Designing a minibinder against cellulose synthase operon protein YhjQ

The target is cellulose synthase operon protein YhjQ.

Target sequence: MTLSLQGVRGGVGVTTMTAALGHALHAQGERVLLVECNPDHLLGLHLGLPAAETRGWARAWLEGGDWREAAFGATPGLALLPYGLASDADVAAVEDRLRQSPRFWTERLPVLAAQFDWILFDLPQRLDAHVAAVNQHAACALPLRMATVDPGCHVLLQRHVDDARRVLCNRYDPAMDVQRDLMQLWIDGGPSLVPQPLHEDAAVSAALARKLPLGVDADGSQAAADMVSLAVWCLAERARQGRAR

Starting binder sequence: MDDDDDDDDADAFLFLRLFIKMFVEYVDDDDDDDSPSADDDDDDDDEELALLLLFMYLIFRNNFGMSMNSIEEIFRRLPKFSGKFRRRIEAFLA

Co-folded model of the target and the binder:
């Protein structure tokens, strides 16, 4: 089962929540691979990958190496395929290669799907060929957008009313009238929503400071409970899609 | 002004509306797959519905502190409610 997460803008928490969801699915007994398509190369920090690590699938592709050797096993059944350390010129070269060879992930997914029940893609906000290689050409089964519940994200969502991807709300604070009013507006006729908004919670920052995914050490936090519910929703969605002949 | 109690009730109502909207979409999609074969749909529908009810249970328990009995009472009003609800939840909690 493939899932992708892309922000409606930068800074909405895509990388953090990709790691947290990967852990939550793994905690349900699923074998999970996280694939970093964001060239910022920050996803590994959530899983204890050393910040100095330079290897990744994009780095290997530019150097003619084996992309599989960059894989990092955080724990049995939860693995990471990093982007790798990349200059702006390297990122532009990978974007151009994906434009010319858009089936990169299509060709590699069968090998990965033999080992993992879930493959989660951490997508960049921009880089159209990086995104299209996953969502369009690899036909990602559960492509999601992420937004914070604020007027800026509301404007961006209104500019893209033809985008059918479900929206996962992040940093939701129901004590704030603006956010509660926006949530009601979105439920009543806005974008299609993932039915678990992710609450604002200090446990998110605490988990990153320990280089662990949310939920490992923060049992009982609202954010950890949100991620458990979201993982169960993902399992239900896979079951729903599997009944389609 | 202190309206924290009103905010908690409003948030609970929003989550319930979000779940009902999603569940109605699930039921409508299942009705569209209206094959006349009774034998091959039961296990898939039971698994999907059980996971959906577990998801709802987790939302209400974890966000609103509702008891299993209170949550089950809400679920009895849903179409295609399965009597396996408690068994599924108990298996998850084990």
């Amino acid at each position: 089962m493939t899932l992708s997460l892309q922000g409606v803008r930068g800074g909405v928490g895509v990388t953090t929540m990709t790691a947290a969801l990967g852990h939550a699915l793994h905690a349900q007994g699923e074998r999970v691979l996280l694939v970093e398509c964001n060239p910022d190369h920050l996803l590994g920090l959530h899983l204890g990958l050393p910040a100095a690590e330079t290897r990744g699938w994009a780095r290997a592709w530019l150097e003619g190496g084996d992309w599989r050797e960059a894989a990092f096993g955080a724990t049995p059944g939860l693995a990471l395929l990093p982007y790798g350390l990349a200059s702006d010129a390297d990122v532009a070269a990978v974007e151009d290669r994906l434009r010319q060879s858009p089936r990169f992930w299509t060709e590699r997914l069968p090998v990965l799907a033999a080992q993992f029940d879930w493959i989660l893609f951490d997508l960049p906000q921009r880089l159209d060929a990086h995104v299209a290689a996953v969502n369009q050409h690899a036909a990602c089964a559960l492509p999601l957008r992420m937004a914070t519940v604020d007027p800026g994200c509301h404007v961006l969502l209104q500019r893209h009313v033809d985008d059918a991807r479900r929206v996962l709300c992040n940093r939701y604070d129901p004590a704030m009238d603006v956010q509660r009013d926006l949530m009601q507006l979105w439920i009543d006729g806005g974008p299609s929503l993932v039915p678990q908004p992710l609450h604002e919670d200090a446990a998110v920052s605490a988990a990153l400071a320990r280089k662990l995914p949310l939920g490992v050490d923060a049992d009982g936090s609202q954010a950890a409970a949100d991620m458990v519910s979201l993982a169960v929703w993902c399992l239900a969605e896979r079951a729903r899609q599997g009944r389609a002949r | 002004m202190d309206d924290d109690d009103d905010d908690d009730d409003a948030d609970a109502f929003l989550f319930l509306r979000l779940f009902i909207k999603m569940f109605v979409e699930y039921v409508d999609d299942d009705d569209d797959d209206d094959s006349p074969s009774a034998d091959d749909d039961d296990d898939d529908d039971d698994e999907e519905l059980a996971l959906l009810l577990l998801f709802m249970y987790l939302i209400f328990r974890n966000n609103f502190g509702m008891s299993m009995n209170s949550i089950e009472e809400i679920f009895r009003r849903l179409p295609k409610f399965s009597g396996k609800f408690r068994r599924r939840i108990e298996a998850f909690l084990a």

All structures and effects on binding described here are computed rather than measured, and they may be mistaken.

The first variant puts glutamate in place of the binder's Asp7, in helix 1, and histidine in place of Glu47, in helix 2. The starting design has no reliable placement on the target, so neither old residue has a known partner. The pair is predicted to diminish binding. The variant has no reliable placement either, which leaves no contacts to explain the result, and the starting design remains the parent.

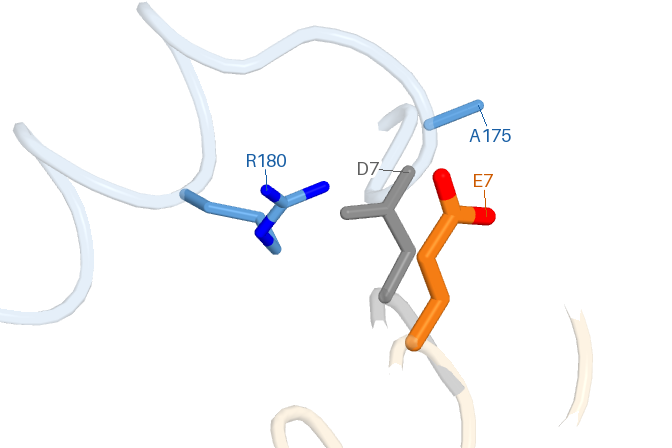
Glutamate in place of the binder's Asp7, near the target's Ala175 and Arg180, with the old side chain gray, the new one orange and target residues blue. The close-ups each come from a single predicted structure, whose polar contacts are dashed; the text goes by what most predictions agree on, which may be fewer bonds.

Next come alanine in place of the binder's Asp7 and arginine in place of Leu54, in helix 2, again with no old contacts to go on. Predicted binding is essentially unchanged. The binder's position on the target is still uncertain, so little can be learned about either site, and neither edit is kept.

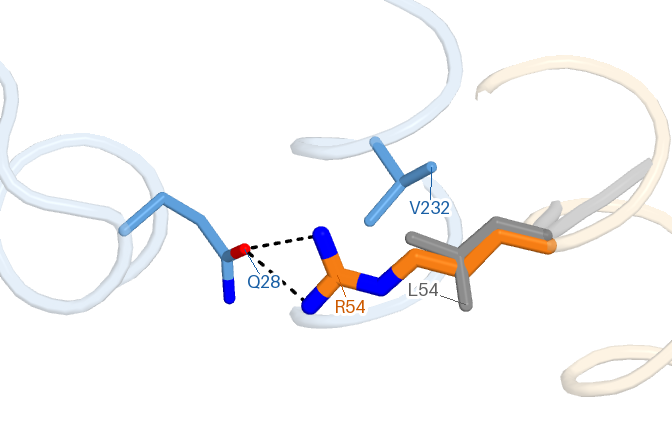
Arginine in place of the binder's Leu54, with the target's Gln28 and Val232.

A single edit puts valine in place of Ile59, a residue of the binder's helix 2 with no assignable partner. This is predicted to boost binding, and the variant becomes the parent. The binder now settles into a defined position, with Val59 grazing the target's Gln196 and Ser229. Such light contact hardly explains the gain, though a shorter side chain may let the helix seat more easily.

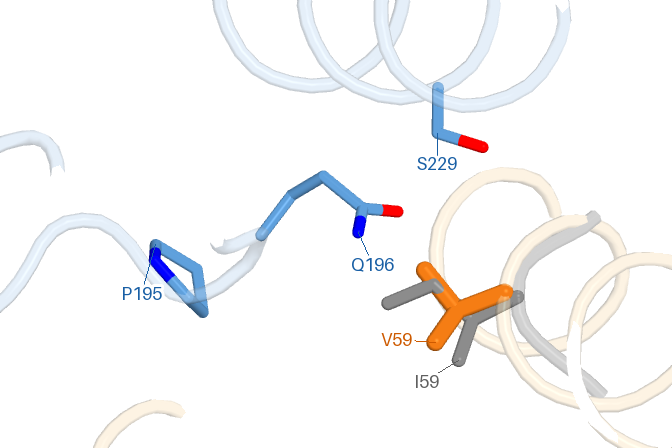
Valine in place of the binder's Ile59, with the target's Pro195, Gln196 and Ser229.

The binder's Leu51, in helix 2, rests against the target's Leu235 and Ala236. Alanine in place of Leu51 is predicted to diminish binding sharply and is dropped. The binder no longer has a dependable position. A methyl group probably cannot cover the hydrophobic patch that leucine reaches on this target helix.

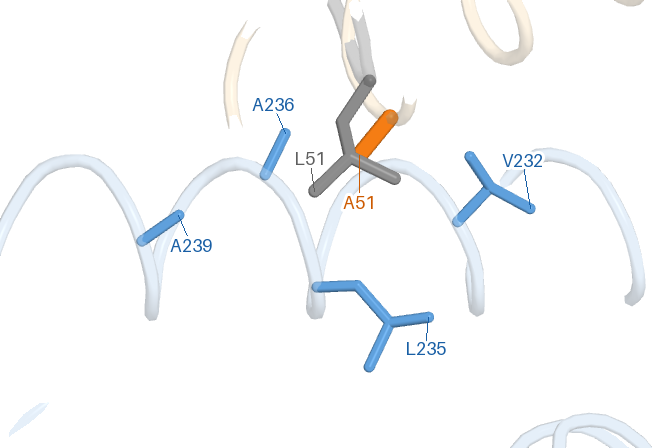
Alanine in place of the binder's Leu51, with the target's Val232, Leu235, Ala236 and Ala239.

In the binder's helix 1, Asp11 hydrogen bonds to the target's Tyr172 and lies against Pro174. With tryptophan in place of Asp11, predicted binding stays about level, and the parent stands. The ring gives up the hydrogen bond and packs against the target's Tyr172, Met183 and Pro197, while the binder's Leu14 and Leu18 lose touch with the target's Met183 and Leu193, respectively. Gains and losses appear to cancel.

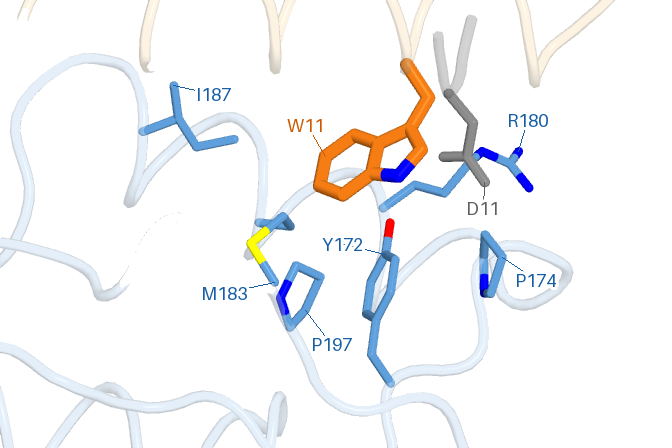
Tryptophan in place of the binder's Asp11, with the target's Tyr172, Pro174, Arg180, Met183, Ile187 and Pro197.

The next variant has tyrosine in place of the binder's Leu14 and alanine in place of Glu48. Leu14, in helix 1, contacts the target's Met183, Gln184 and Ile187. Glu48, in helix 2, lies against the target's Ala239 and Arg240 and forms a salt bridge with Arg243. Together the edits are predicted to boost binding greatly, and both pass into the parent. Tyr14 spans the target's Gln184, Ile187 and Asp188, and Ala48 keeps the packing without the salt bridge. The binder's Phe15 now reaches the target's Met183 and Ile187, and its Tyr26 reaches the target's Ala236. Helix 1 may be sitting more snugly, but the credit cannot be divided between the edits.

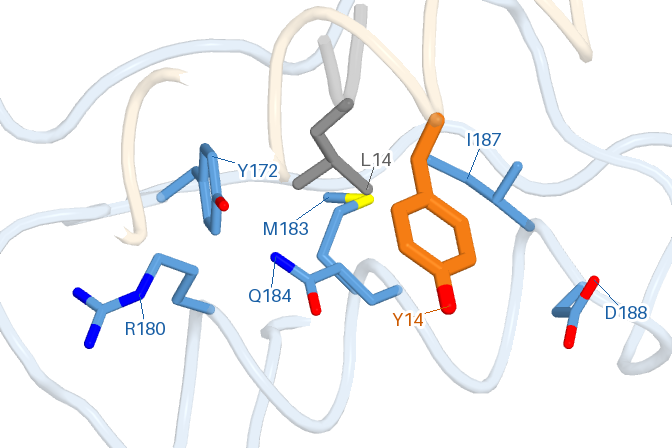
Tyrosine in place of the binder's Leu14, with the target's Tyr172, Arg180, Met183, Gln184, Ile187 and Asp188.

Farther along the binder's helix 1, glutamate goes in place of both Tyr26 and Asp29. Tyr26 lies across the target's Ala236, Glu237 and Arg240, hydrogen bonding to Glu237 and, through a backbone interaction, to Arg243. Asp29 forms a salt bridge with that same arginine. The variant is predicted to diminish binding substantially and is set aside. Glu26 touches the target's Arg240 and pairs with Arg243 but leaves Ala236 and Glu237, and Glu29 has no lasting partner. A new charge pair seems a poor substitute for the ring, although either edit could contribute.

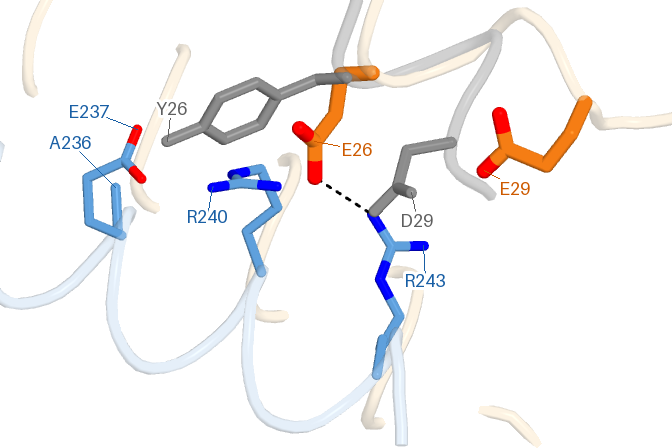
Glutamate in place of the binder's Tyr26 and Asp29, with the target's Ala236, Glu237, Arg240 and Arg243.

Also in the binder's helix 1, phenylalanine goes in place of Asp11 and alanine in place of Leu18. In this parent Asp11 bonds to the target's Tyr172 and touches Arg180, while Leu18 sits among the target's Ile187, Leu193 and Pro195. The prediction is for greatly diminished binding, so neither edit stays. Phe11 packs against the target's Tyr172 and Met183, the binder's Phe15 loses Met183, and Ala18 makes no sustained contact. Since an earlier parent tolerated an aromatic residue at 11, the gap left by Leu18 is the likelier cause, though it is not tested alone.

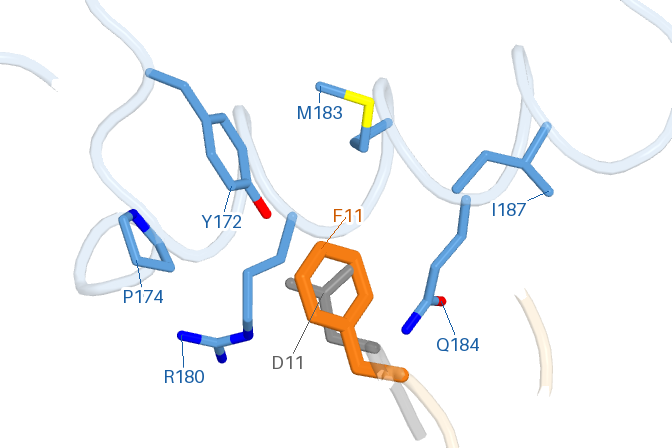
Phenylalanine in place of the binder's Asp11, with the target's Tyr172, Pro174, Arg180, Met183, Gln184 and Ile187.

Another variant puts leucine in place of the binder's Tyr26, which spans the target's Ala236, Glu237, Arg240 and Arg243, and phenylalanine in place of Leu49, a helix 2 residue that only brushes Arg243. These edits are predicted to diminish binding markedly, and the parent is retained. Leu26 holds on to the two target arginines but loses Ala236 and Glu237, as glutamate did, and Phe49 finds no stable partner. This points to a need for tyrosine's reach and hydroxyl, with the caveat that both replacements came with a second edit.

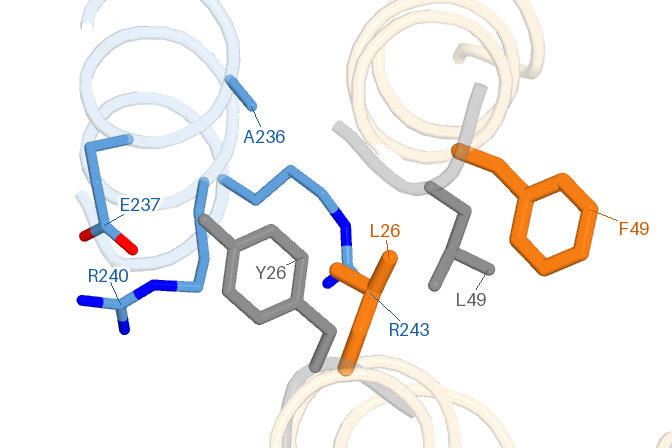
Leucine in place of the binder's Tyr26 and phenylalanine in place of Leu49, with the target's Ala236, Glu237, Arg240 and Arg243.

Glutamate in place of the binder's Asp11 is next combined with valine in place of Leu58. Asp11 contacts the target's Tyr172 and Arg180, and Leu58, in helix 2, covers the target's Ser229 and Val232. The combination is predicted to diminish binding and is not kept. Glu11 preserves the bond to Tyr172 but leaves Arg180, while Val58 reaches only Ser229. The binder's Phe55 picks up the target's Val232, apparently without making up the loss, and either edit may be responsible.

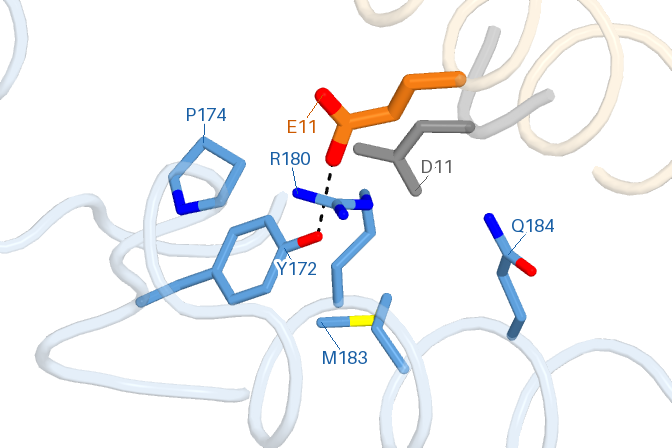
Glutamate in place of the binder's Asp11, with the target's Tyr172, Pro174, Arg180, Met183 and Gln184.

Phenylalanine now goes in place of both Ala12 and Val59 of the binder. Ala12, in helix 1, has no persistent target contact, and Val59 lies against the target's Gln196. A boost in binding is predicted, making this the new parent. Phe12 still has no target partner, and Phe59 stays on Gln196. Elsewhere the binder's Tyr14 gains a hydrogen bond to the target's Asp188, its Phe19 takes over the target's Pro195 from Leu18, and its Asn63 switches its bond from the target's Gln196 to Gln222. The rings may adjust how the helices sit, but their separate effects are unknown.

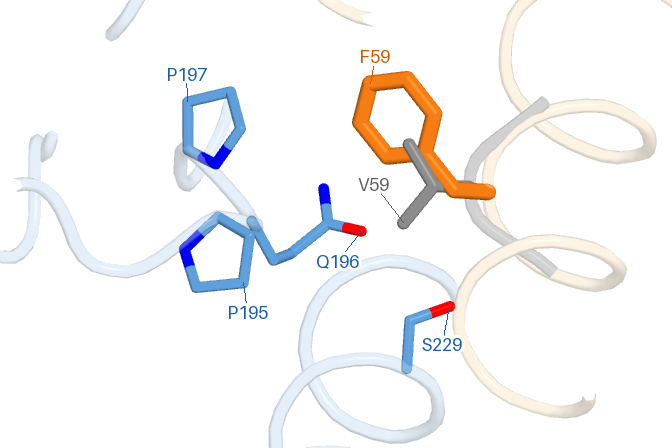
Phenylalanine in place of the binder's Val59, with the target's Pro195, Gln196, Pro197 and Ser229.

In the binder's helix 2, alanine goes in place of Leu51, which contacts the target's Leu235 and Ala236, and glutamine in place of Leu52, which just reaches Trp233 and Ala236. This pairing is predicted to diminish binding severely and is discarded. Ala51 loses Leu235, and Gln52 only skims Ala236. The binder's Tyr26 also lets go of the target's Ala236 and Glu237, suggesting that these leucines help support the neighboring part of the interface.

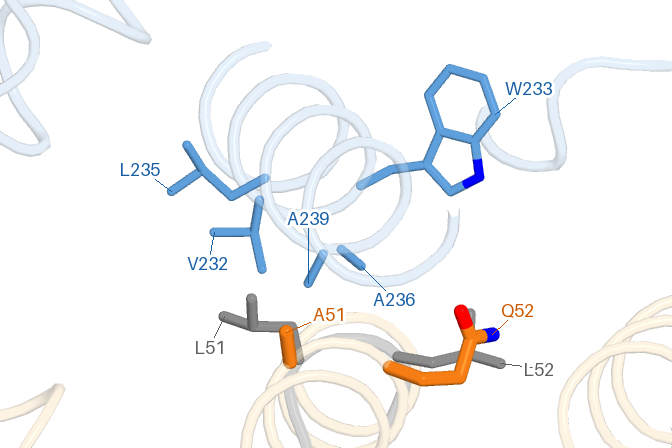
Alanine in place of the binder's Leu51 and glutamine in place of Leu52, with the target's Val232, Trp233, Leu235, Ala236 and Ala239.

The binder's Leu54 and Leu58 both rest on the target's Val232, and Leu58 also touches Ser229. Arginine in place of Leu54, with valine in place of Leu58, is predicted to diminish binding, and the parent carries on. Arg54 keeps Val232 and hydrogen bonds to the target's Gln28, which the binder's Phe92 no longer touches. Val58 again falls short of Val232. Its presence in both unfavorable pairings casts suspicion on it without isolating it.

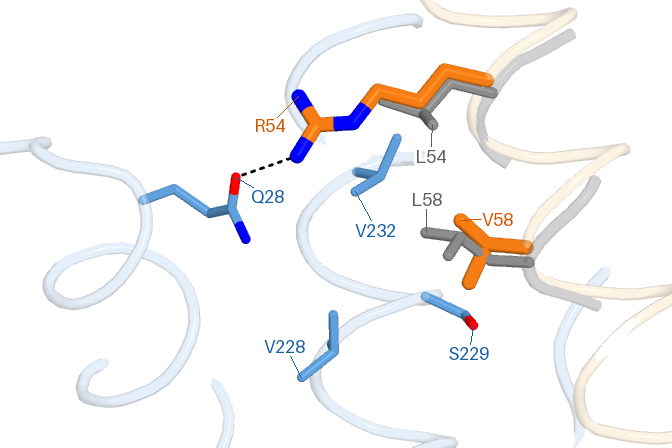
Arginine in place of the binder's Leu54 and valine in place of Leu58, with the target's Gln28, Val228, Ser229 and Val232.

Glutamine in place of the binder's Leu52 is then tried alone, at a site in light contact with the target's Trp233 and Ala236. It is predicted to diminish binding steeply and is not adopted. Gln52 grazes only Ala236, the binder's Tyr26 again loses the target's Ala236 and Glu237, and its Tyr14 loses the bond to the target's Asp188. So large an effect from so small a contact suggests that Leu52 helps organize the binder's own hydrophobic packing, a job poorly suited to a polar amide.

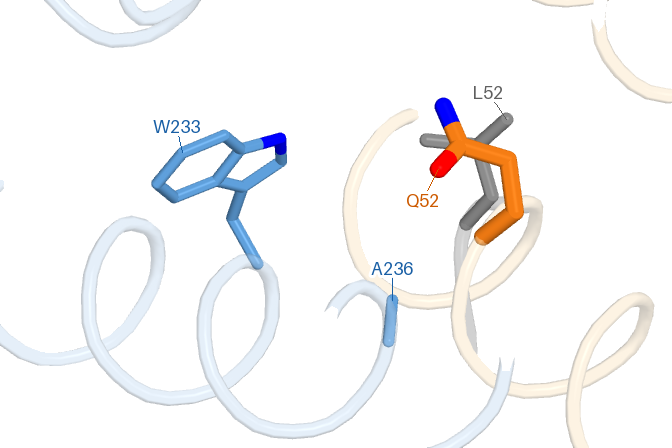
Glutamine in place of the binder's Leu52, with the target's Trp233 and Ala236.

The following variant has aspartate in place of the binder's Ala10, which brushes the target's Gln184 from helix 1, and alanine in place of Asp44, a loop residue with no regular target contact. Binding is predicted to be much the same, and the parent is left as it is. Asp10 still only brushes Gln184 and Ala44 finds no partner, as expected of peripheral sites. The binder's Tyr14 loses its bond to the target's Asp188 at no apparent cost, so that bond is probably dispensable.

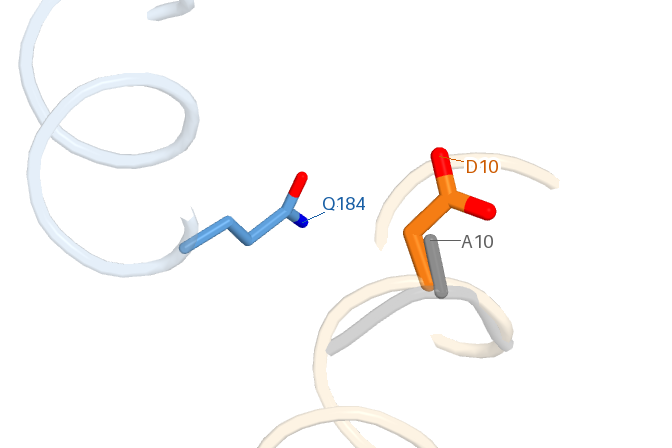
Aspartate in place of the binder's Ala10, with the target's Gln184.

Proline in place of the binder's Asp11 is paired with glutamine in place of Leu52. Here Asp11 hydrogen bonds to the target's Tyr172 and Gln184 and lies against Arg180, while Leu52 skims the target's Trp233 and Ala236. The variant is predicted to diminish binding heavily and goes no further. Pro11 loses the hydrogen bonds and hardly meets Arg180, and Gln52 remains in faint contact. Proline may distort helix 1, but the glutamine alone already gives a large drop, so proline's share is unclear.

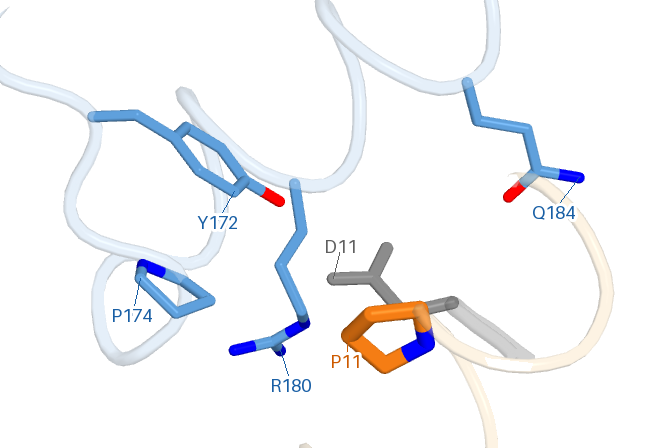
Proline in place of the binder's Asp11, with the target's Tyr172, Pro174, Arg180 and Gln184.

Leucine goes in place of the binder's Asp30, in helix 1, and asparagine in place of Phe59. Asp30 forms a salt bridge with the target's Arg243, and Phe59 lies against the target's Gln196. Strongly diminished binding is predicted, and both edits are dropped. Leu30 touches Arg243 without pairing with its charge, and the binder's Asp29 loses its bridge to that arginine too. Asn59 trades packing for a hydrogen bond to Gln196. Either the lost charge pairs or the lost nonpolar surface could account for the drop.

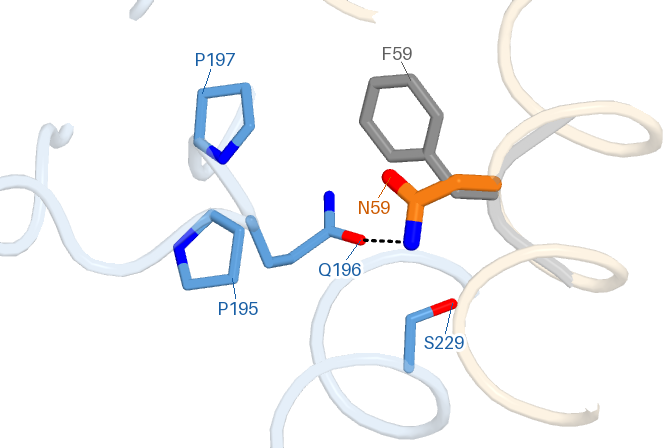
Asparagine in place of the binder's Phe59, with the target's Pro195, Gln196, Pro197 and Ser229.

The best design overall carries phenylalanine in place of Ala12, tyrosine in place of Leu14, alanine in place of Glu48 and phenylalanine in place of Ile59. It is predicted to bind far better than the starting design, with a confidently modelled interface.

Final binder sequence: MDDDDDDDDADFFYFLRLFIKMFVEYVDDDDDDDSPSADDDDDDDDEALALLLLFMYLFFRNNFGMSMNSIEEIFRRLPKFSGKFRRRIEAFLA

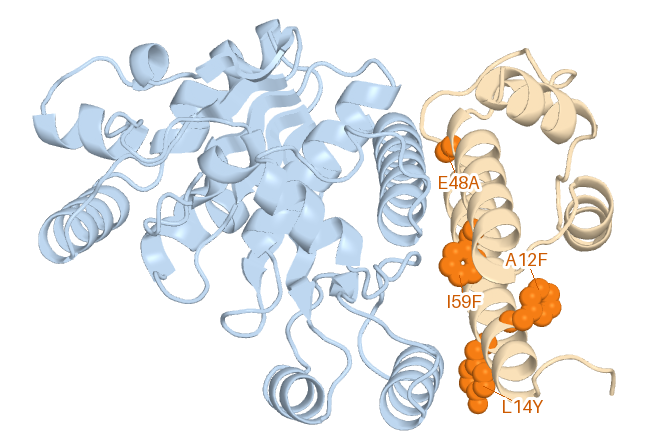
The whole final complex, with the target pale blue, the binder pale orange and the side chains that differ from the start as orange spheres.

For this target, the predictions favor a hydrophobic face on the binder's helix 2, with Leu51 on the target's Leu235 and Ala236 and with Leu52 beside it. Single edits argue against alanine at 51 and glutamine at 52. Paired edits suggest keeping Leu58 long enough to reach the target's Val232 and keeping a nonpolar residue at 59 against the target's Gln196, where valine improves on isoleucine and phenylalanine appears in the best design.

On the binder's helix 1, the predictions favor Tyr14, Phe15 and Leu18 around the target's Ile187, and Tyr26 across the target's Ala236, Glu237 and Arg240, though this evidence also comes from paired edits and modelled contacts. The binder's Asp11 suits the target's Tyr172 and Gln184, and no replacement tried brings a gain. Aspartates at binder positions 29 and 30 complement the target's Arg243, whereas position 48 can be a small, neutral alanine. The main thing to avoid is giving up well-fitted nonpolar or aromatic packing for a shorter side chain or an added polar contact.